Side-chain substitutions in a minibinder against a DUF4167 domain-containing protein

The target was a DUF4167 domain-containing protein from Rhodobacterales.

Target sequence: MDANKKTETNLEVEILVAHQNNDGLKLAELYAEAAYNSSNSDKACFFMVNAYTIALENRHPDTLSFFQSLKKYDRES

Starting binder sequence: SRELRELAERLSPEEFRREVDRRAGPGPPSPEELRAFAAFAALRVAAADSSEAVREATRAARVLLARVEEGLRQ

The two are predicted to dock like this:
Amino acid sequence: MDANKKTETNLEVEILVAHQNNDGLKLAELYAEAAYNSSNSDKACFFMVNAYTIALENRHPDTLSFFQSLKKYDRES
Amino acid sequence: SRELRELAERLSPEEFRREVDRRAGPGPPSPEELRAFAAFAALRVAAADSSEAVREATRAARVLLARVEEGLRQ
């Protein structure tokens, strides 16, 4: 398999690169992708909190979508 | 950022949040502080064996989120 496992590994590398490049818009997108790919809802919630926080600070165009996703996790936990 | 990351490895998530708050002052956290927190938290979550550890990291992240939201509403 395991596509989820491979995707998570690739995302970790991309996240490190975005940190090195100080690319806040990319970081928000990568953390959101990590959340969507996560099979563990606690980890998904963690990644989305970070995605939303970074998106707010950087005024990412998908900020509202990230907020709505985070509110969904709040109801499920 | 290396300094904050190394500090995060020694401190609990709550202790690290307090240290970031102390260094940042009353405003929203800087982009550098957000990146340092996110890097530390990602390493902890990736290695986490328990939901409690993940939820503790999330709780710390929500404190930083609340500060960013408050700063933007000002």
């Amino acid at each position: 398999m395991d596509a989820n496992k491979k995707t998570e590994t690739n995302l970790e590398v991309e996240i490190l690169v975005a940190h090195q490049n100080n690319d806040g818009l990319k970081l928000a997108e990568l953390y959101a992708e990590a959340a969507y790919n996560s099979s563990n809802s606690d980890k998904a919630c963690f990644f989305m909190v970070n995605a939303y926080t970074i998106a707010l600070e950087n005024r990412h165009p998908d900020t509202l979508s990230f907020f709505q996703s985070l509110k969904k996790y709040d109801r499920e936990s | 950022s290396r300094e904050l990351r190394e500090l995060a490895e020694r401190l609990s998530p709550e202790e690290f949040r307090r240290e970031v708050d102390r260094r940042a002052g009353p405003g929203p956290p800087s982009p550098e502080e957000l990146r340092a927190f996110a890097a530390f938290a990602a390493l902890r979550v990736a290695a986490a064996d328990s939901s409690e550890a993940v939820r503790e990291a999330t709780r710390a992240a929500r404190v930083l989120l609340a500060r960013v939201e408050e700063g933007l509403r000002q």

All structures and effects described here were predicted computationally, and none was confirmed by experiment.

The first trial introduced A42L into helix 3 of the binder, and predicted affinity increased greatly. Alanine had only grazed target Y31 and F46, whereas leucine reached target E12, I15, L16 and F47. The larger side chain probably filled a mostly hydrophobic space that a methyl group left open. This variant became the template, the best design so far and the basis for further mutation.

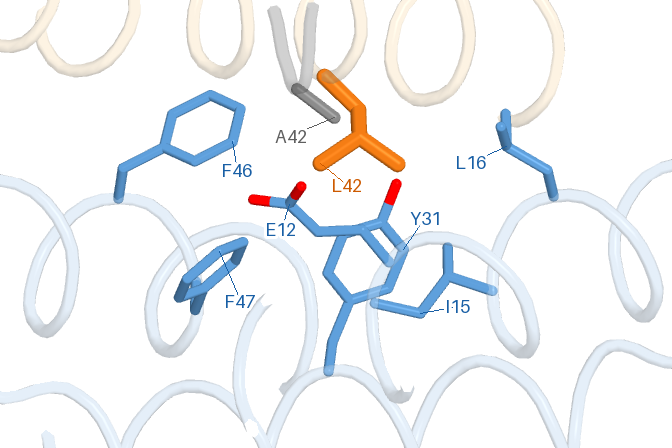
A42L beside target E12, I15, L16 and F47, with the old side chain in gray, the new one in orange and target residues in blue. Dashes in these pictures mark polar contacts in a single prediction; the text follows the consensus of the predictions, so the two can differ.

In the second trial, L65R in helix 4 decreased predicted affinity. Arginine kept the leucine's contacts with target Y52 and T53, reached target L70 and formed a salt bridge with target D74. Elsewhere, however, binder L42, V45 and S51 lost contacts, and the new charge pair apparently did not compensate. Leucine was retained.

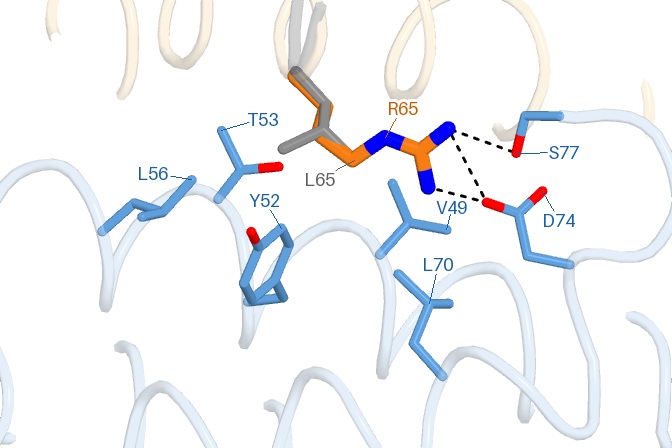
L65R with target Y52, T53, L70 and D74.

The third trial, A38M in helix 3, left predicted affinity essentially unchanged. Methionine lay against target H19, N50, T53 and I54, but the backbone hydrogen bond to target Y31 disappeared, as did the contact between binder R35 and target L27. Gains and losses may have cancelled, and the template stayed as it was.

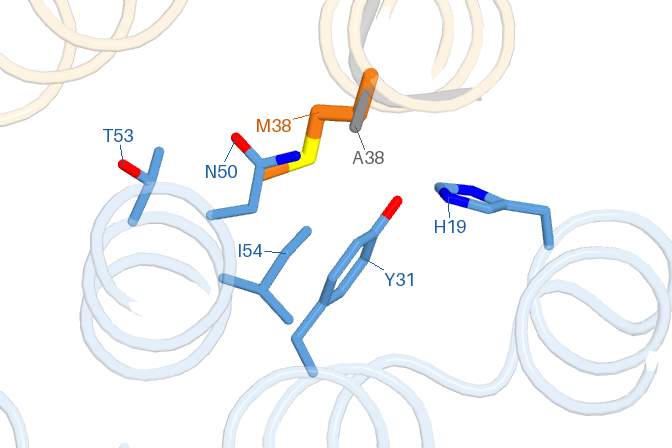
A38M with target H19, Y31, N50, T53 and I54.

L65H, the fourth trial, was predicted to destabilize the complex and was set aside. Histidine still rested on target Y52 and T53 and added a hydrogen bond to the latter. Together with the arginine result, this suggested that the site suited a nonpolar side chain better than a polar one, even when the polar group found a partner.

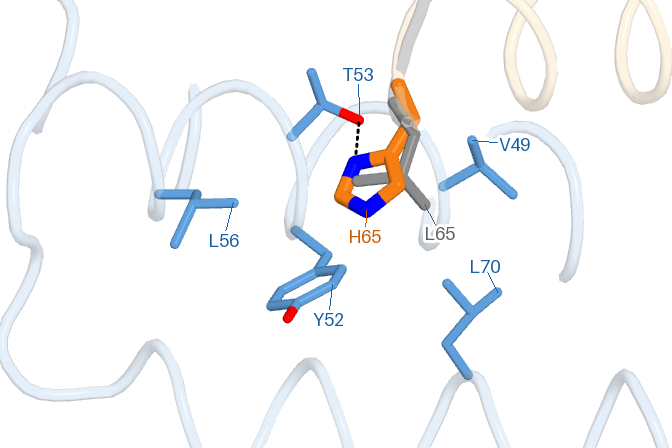
L65H near target Y52, T53 and L56.

The fifth trial combined P31I, A39D and L65F, giving a variant far less likely to bind, by the model. In the template, binder P31 touched target E57, A39 touched target H19, and L65 lay on target Y52 and T53. The variant could not be placed reliably on the target, so there were no new contacts to interpret and no single mutation could be blamed.

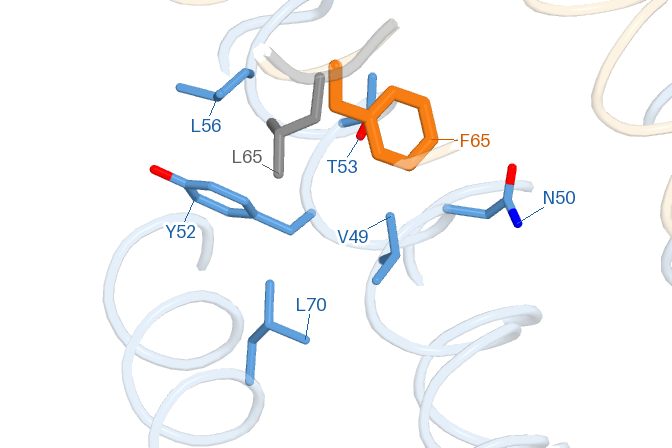
L65F, overlaid on the template's pose, with target V49, Y52, T53 and L56.

In the sixth trial, S51M, V54A and R55K in helix 4 were together predicted to be severely damaging. All three original residues had engaged target D42: S51 by a hydrogen bond, R55 by a salt bridge, and V54 by packing that extended to target K43. Disturbing this cluster was a plausible cause, although the variant's binding geometry was too uncertain to show it.

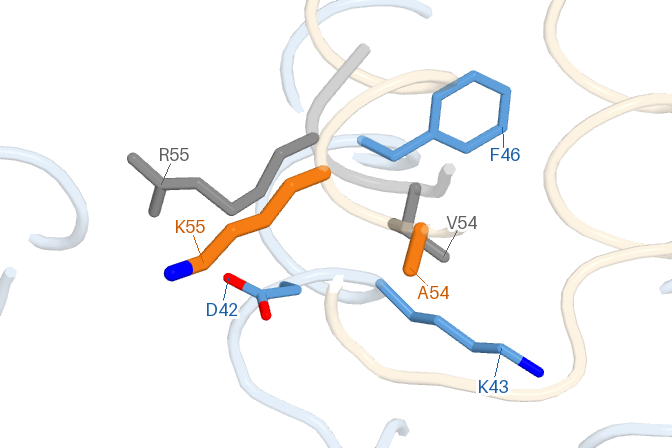
V54A and R55K, overlaid on the template's pose, with target D42, K43 and F46.

With L42V, V54A and R55Y, the seventh trial, predicted affinity decreased sharply, and again no dependable arrangement of the complex emerged. Valine may have been too short to reach target I15 and L16 as leucine did, alanine offered less surface to target D42 and K43, and tyrosine lacked the charge for a salt bridge with target D42. These effects could not be separated, and the template still carried only A42L.

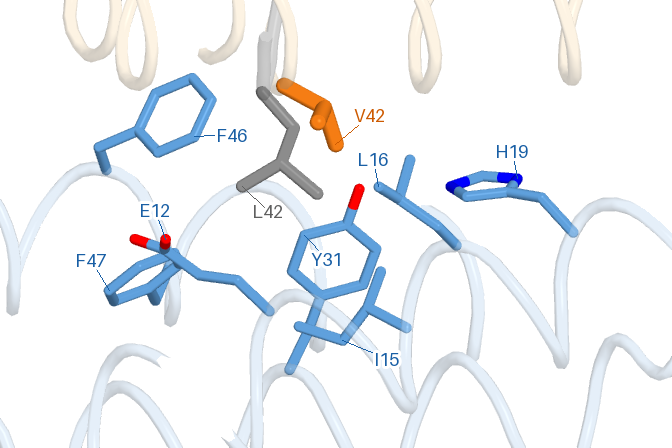
L42V, overlaid on the template's pose, with target E12, I15, L16 and F47.

The eighth trial joined A38M with A46I and L64Y, and the set was predicted to stabilize the complex. Binder M38 exchanged a backbone hydrogen bond for packing against target H19, Y31, N50 and I54. Binder I46 settled against target E12, which alanine had scarcely reached, while position 64 had no lasting target contact before or after. Binder R35 also gained a salt bridge with target E57, though some contacts elsewhere were lost. Since A38M alone had been neutral, the gain presumably required at least one of its companions. All three entered the template.

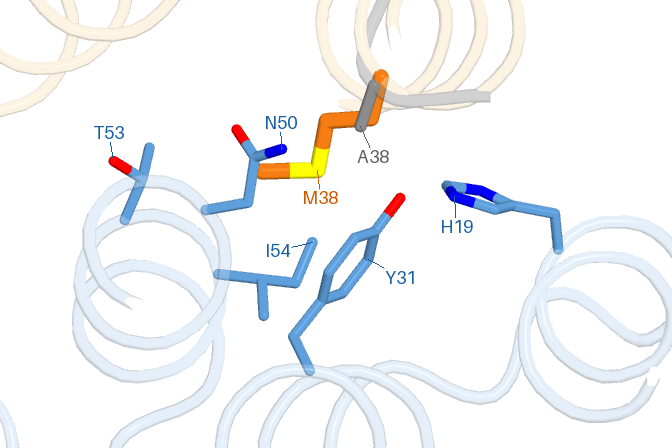
A38M among target H19, Y31, N50 and I54.

The ninth trial placed A41E and V45K in helix 3, and the pair was predicted to be strongly damaging. Glutamate largely withdrew from target F46, on which alanine had rested. Lysine preserved the valine's packing and formed salt bridges with target E8 and E12, but it also brought a positive charge close to target K43. That repulsion, or the cost of holding charges against an aromatic patch, may have outweighed the new ion pairs. Neither mutation was kept.

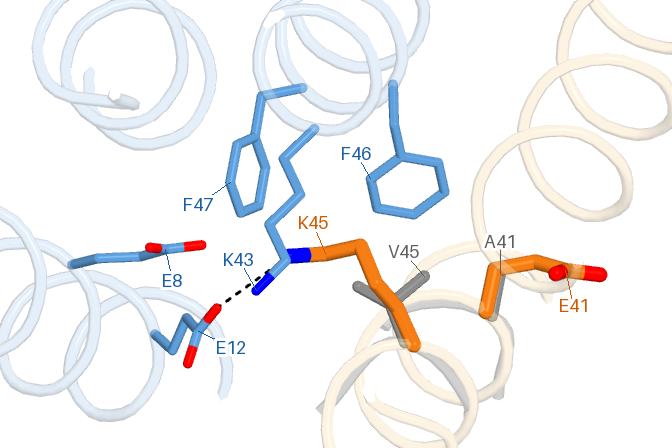
V45K and A41E with target E8, E12, K43, F46 and F47.

L42Q, in the tenth trial, caused a large decrease in predicted affinity. Leucine had lain against target I15 and L16, whereas glutamine kept I15, lost L16 and met target Y31 and F46. Hydrogen bonds regained by binder V45 and S51 did not rescue the variant. As the two side chains are similar in size, the likely cause was a polar amide in hydrophobic surroundings, and leucine stayed.

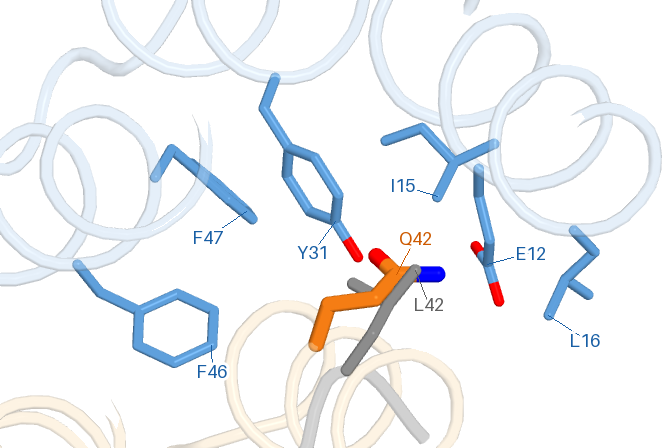
L42Q with target I15, L16, Y31 and F46.

In the eleventh trial, L34A in helix 3 made the design less likely to bind, by the model, and was not adopted. Shortening the side chain removed its contact with target T53, and binder R35 lost its salt bridge with target E57. Binder Y64 now engaged both of those target residues, but this apparently did not make up for the losses.

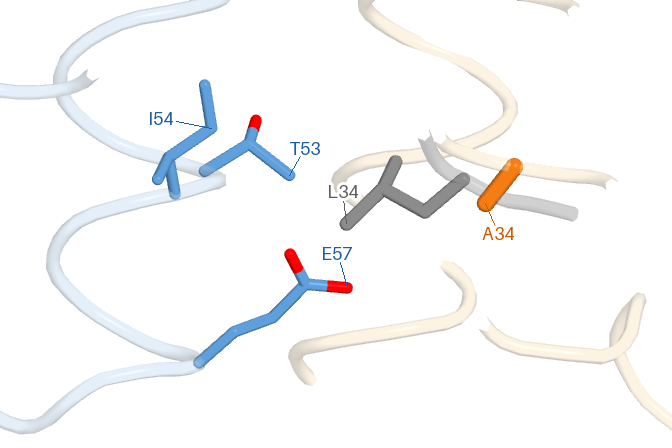
L34A opposite target T53, I54 and E57.

The twelfth trial, V54Y, was predicted to destabilize the complex. Tyrosine maintained the valine's contacts with target D42 and K43 and extended to target F46. Binder T58 meanwhile traded its packing on target F46 for a hydrogen bond to that residue's backbone, and binder R62 came away from target V49. The bulky ring may have disturbed the seating of helix 4, and valine was retained.

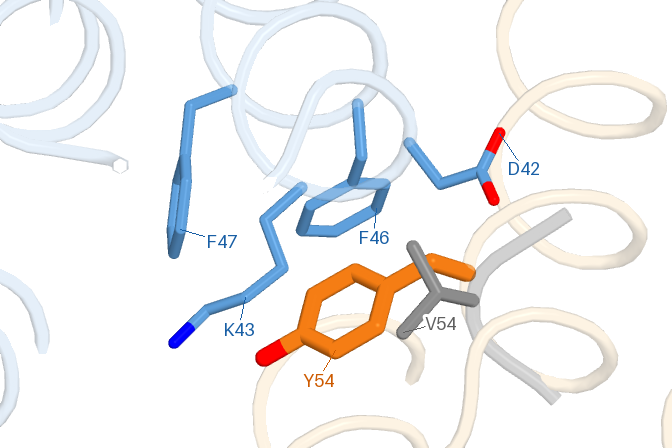
V54Y with target D42, K43 and F46.

P31H and L42M were paired in the thirteenth trial, and predicted affinity decreased steeply. Histidine kept the proline's contact with target E57 and added a hydrogen bond to it, while methionine touched target E12, Y31 and F46 as well as I15 and L16. These added contacts did not explain the result. Losing the rigidity of proline or the branched shape of leucine might have mattered, but neither mutation was tested alone, and both were dropped.

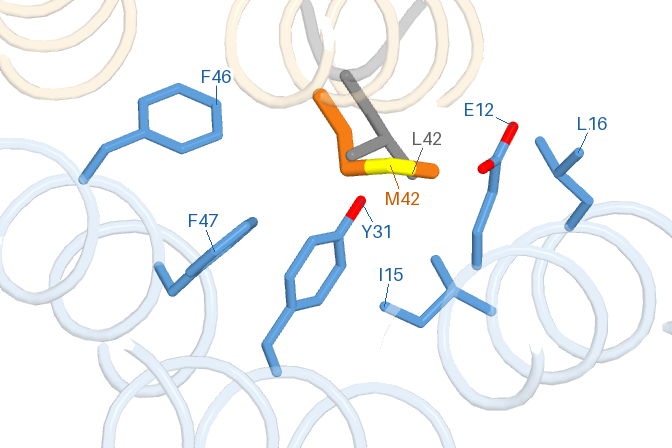
L42M with target E12, I15, L16, Y31 and F46.

The fourteenth trial, A39E with R44F in helix 3, was predicted to be advantageous. Glutamate leaned on target H19 as alanine had, position 44 made no persistent target contact in either form, and binder R35 lost its salt bridge with target E57. The contacts therefore offered no clear reason for the gain. Both mutations made the binder's net charge more negative, so an indirect effect was possible, but neither could be credited separately. Both were carried into the template.

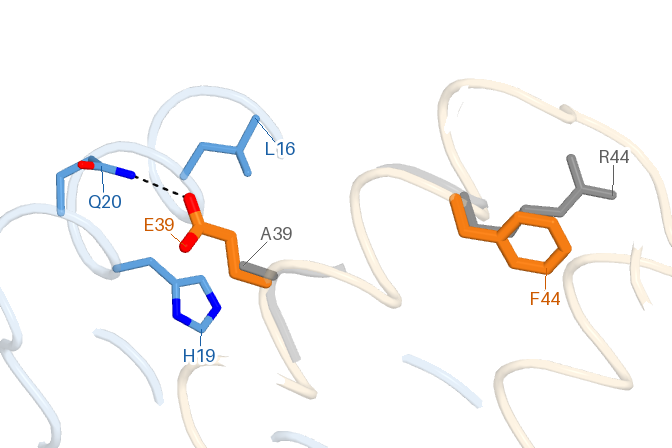
A39E and R44F with target L16, H19 and Q20.

In the fifteenth trial, S1H decreased predicted affinity and was discarded. The residue sat in a loop at the binder's N-terminus, where neither serine nor histidine held a contact with the target, so the interface gave no explanation.

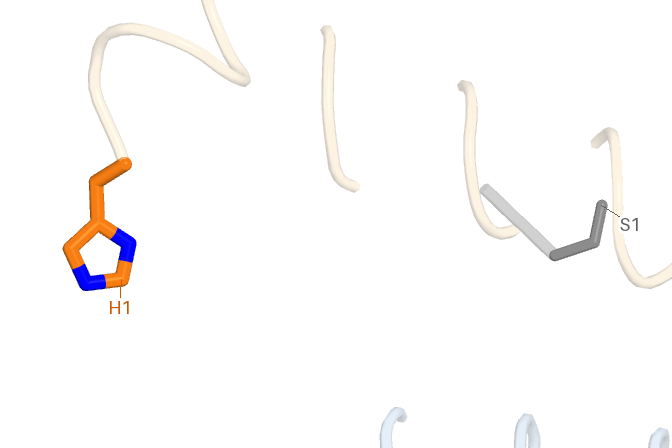
S1H, with the template overlaid on the variant's pose and no target residue near enough to be drawn.

The sixteenth trial introduced L34N and M38H, which were predicted to be tolerated, with no clear gain or loss. Asparagine gave up the leucine's contacts with target T53 and I54 and kept only E57. Histidine left target H19, which methionine had touched, but covered target T53, I54 and E57. It also formed hydrogen bonds with target N50 and E57 and restored the backbone hydrogen bond to target Y31. Position 38 thus seemed to take over surface vacated by position 34. The template was unchanged.

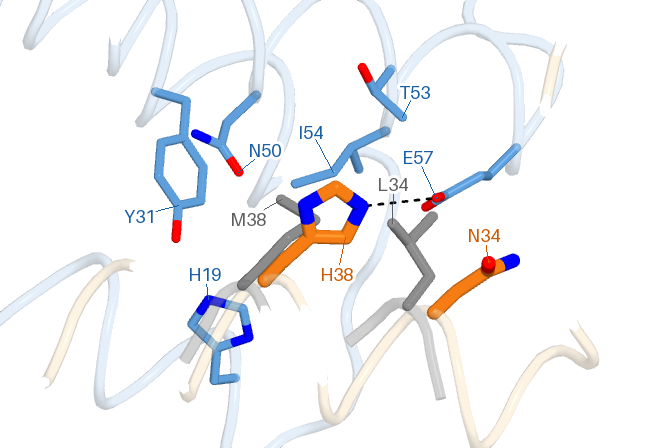
M38H and L34N with target Y31, N50, T53, I54 and E57.

V45I, A57S and A61K, the seventeenth trial, were predicted to destabilize the complex severely. Binder positions 45 and 57 remained against target F46, and lysine at 61 kept target V49 while adding N50. Further away, binder R35 lost its packing against target N22, and binder M38 shifted from target H19 to T53. All three replacements were larger and may have crowded a close-fitting surface, though their individual effects were unresolved.

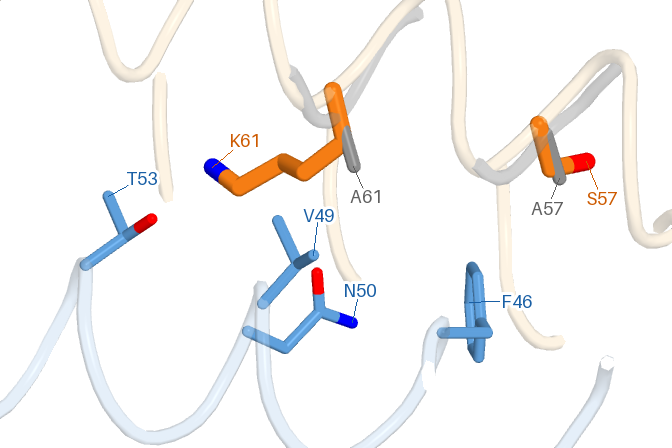
A61K and A57S with target F46, V49 and N50.

The best design overall was therefore the template from the fourteenth trial, which carried A38M, A39E, A42L, R44F, A46I and L64Y. Its predicted affinity was far higher than that of the starting binder, and its interface was modelled with confidence.

Final binder sequence: SRELRELAERLSPEEFRREVDRRAGPGPPSPEELRAFMEFALLFVIAADSSEAVREATRAARVYLARVEEGLRQ

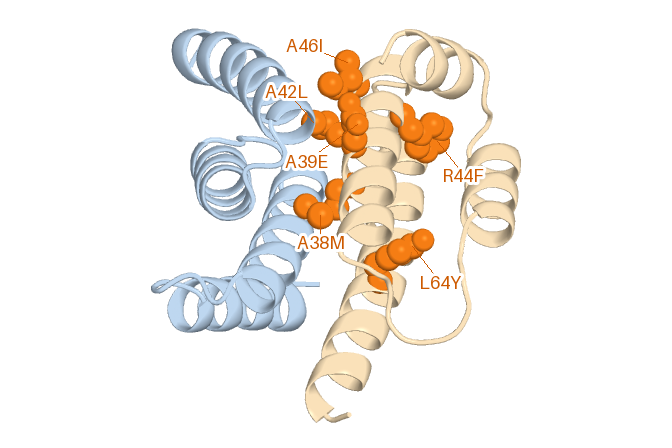
The final complex, with the target in pale blue, the binder in pale orange and side chains that differ from the start as orange spheres.

Taken together, the predictions favored a largely nonpolar face on binder helices 3 and 4. The clearest preference was for leucine at position 42, against target I15 and L16, where alanine and glutamine were each far poorer. Leucine was also favored over arginine or histidine at 65, on target Y52 and T53, and over alanine at 34, near target T53 and I54, although asparagine was tolerated there alongside histidine at 38. Around target K43, F46 and V49, the best design kept compact residues, namely binder A41, V45, V54, A57 and A61, of which only V54 was tested singly. Polar contacts flanked this face, with binder R35, R55 and R62 meeting target N22, D42 and D74, respectively. Binder M38, I46 and Y64 were favored as one group, and E39 and F44 as another.

The predictions disfavored polar or charged residues at binder positions 42 and 65, added bulk or charge around target F46, and combined changes to the residues gripping target D42. Additional hydrogen bonds and salt bridges were a poor guide to predicted affinity, and the modelled target generally preferred a well-fitted hydrophobic side chain.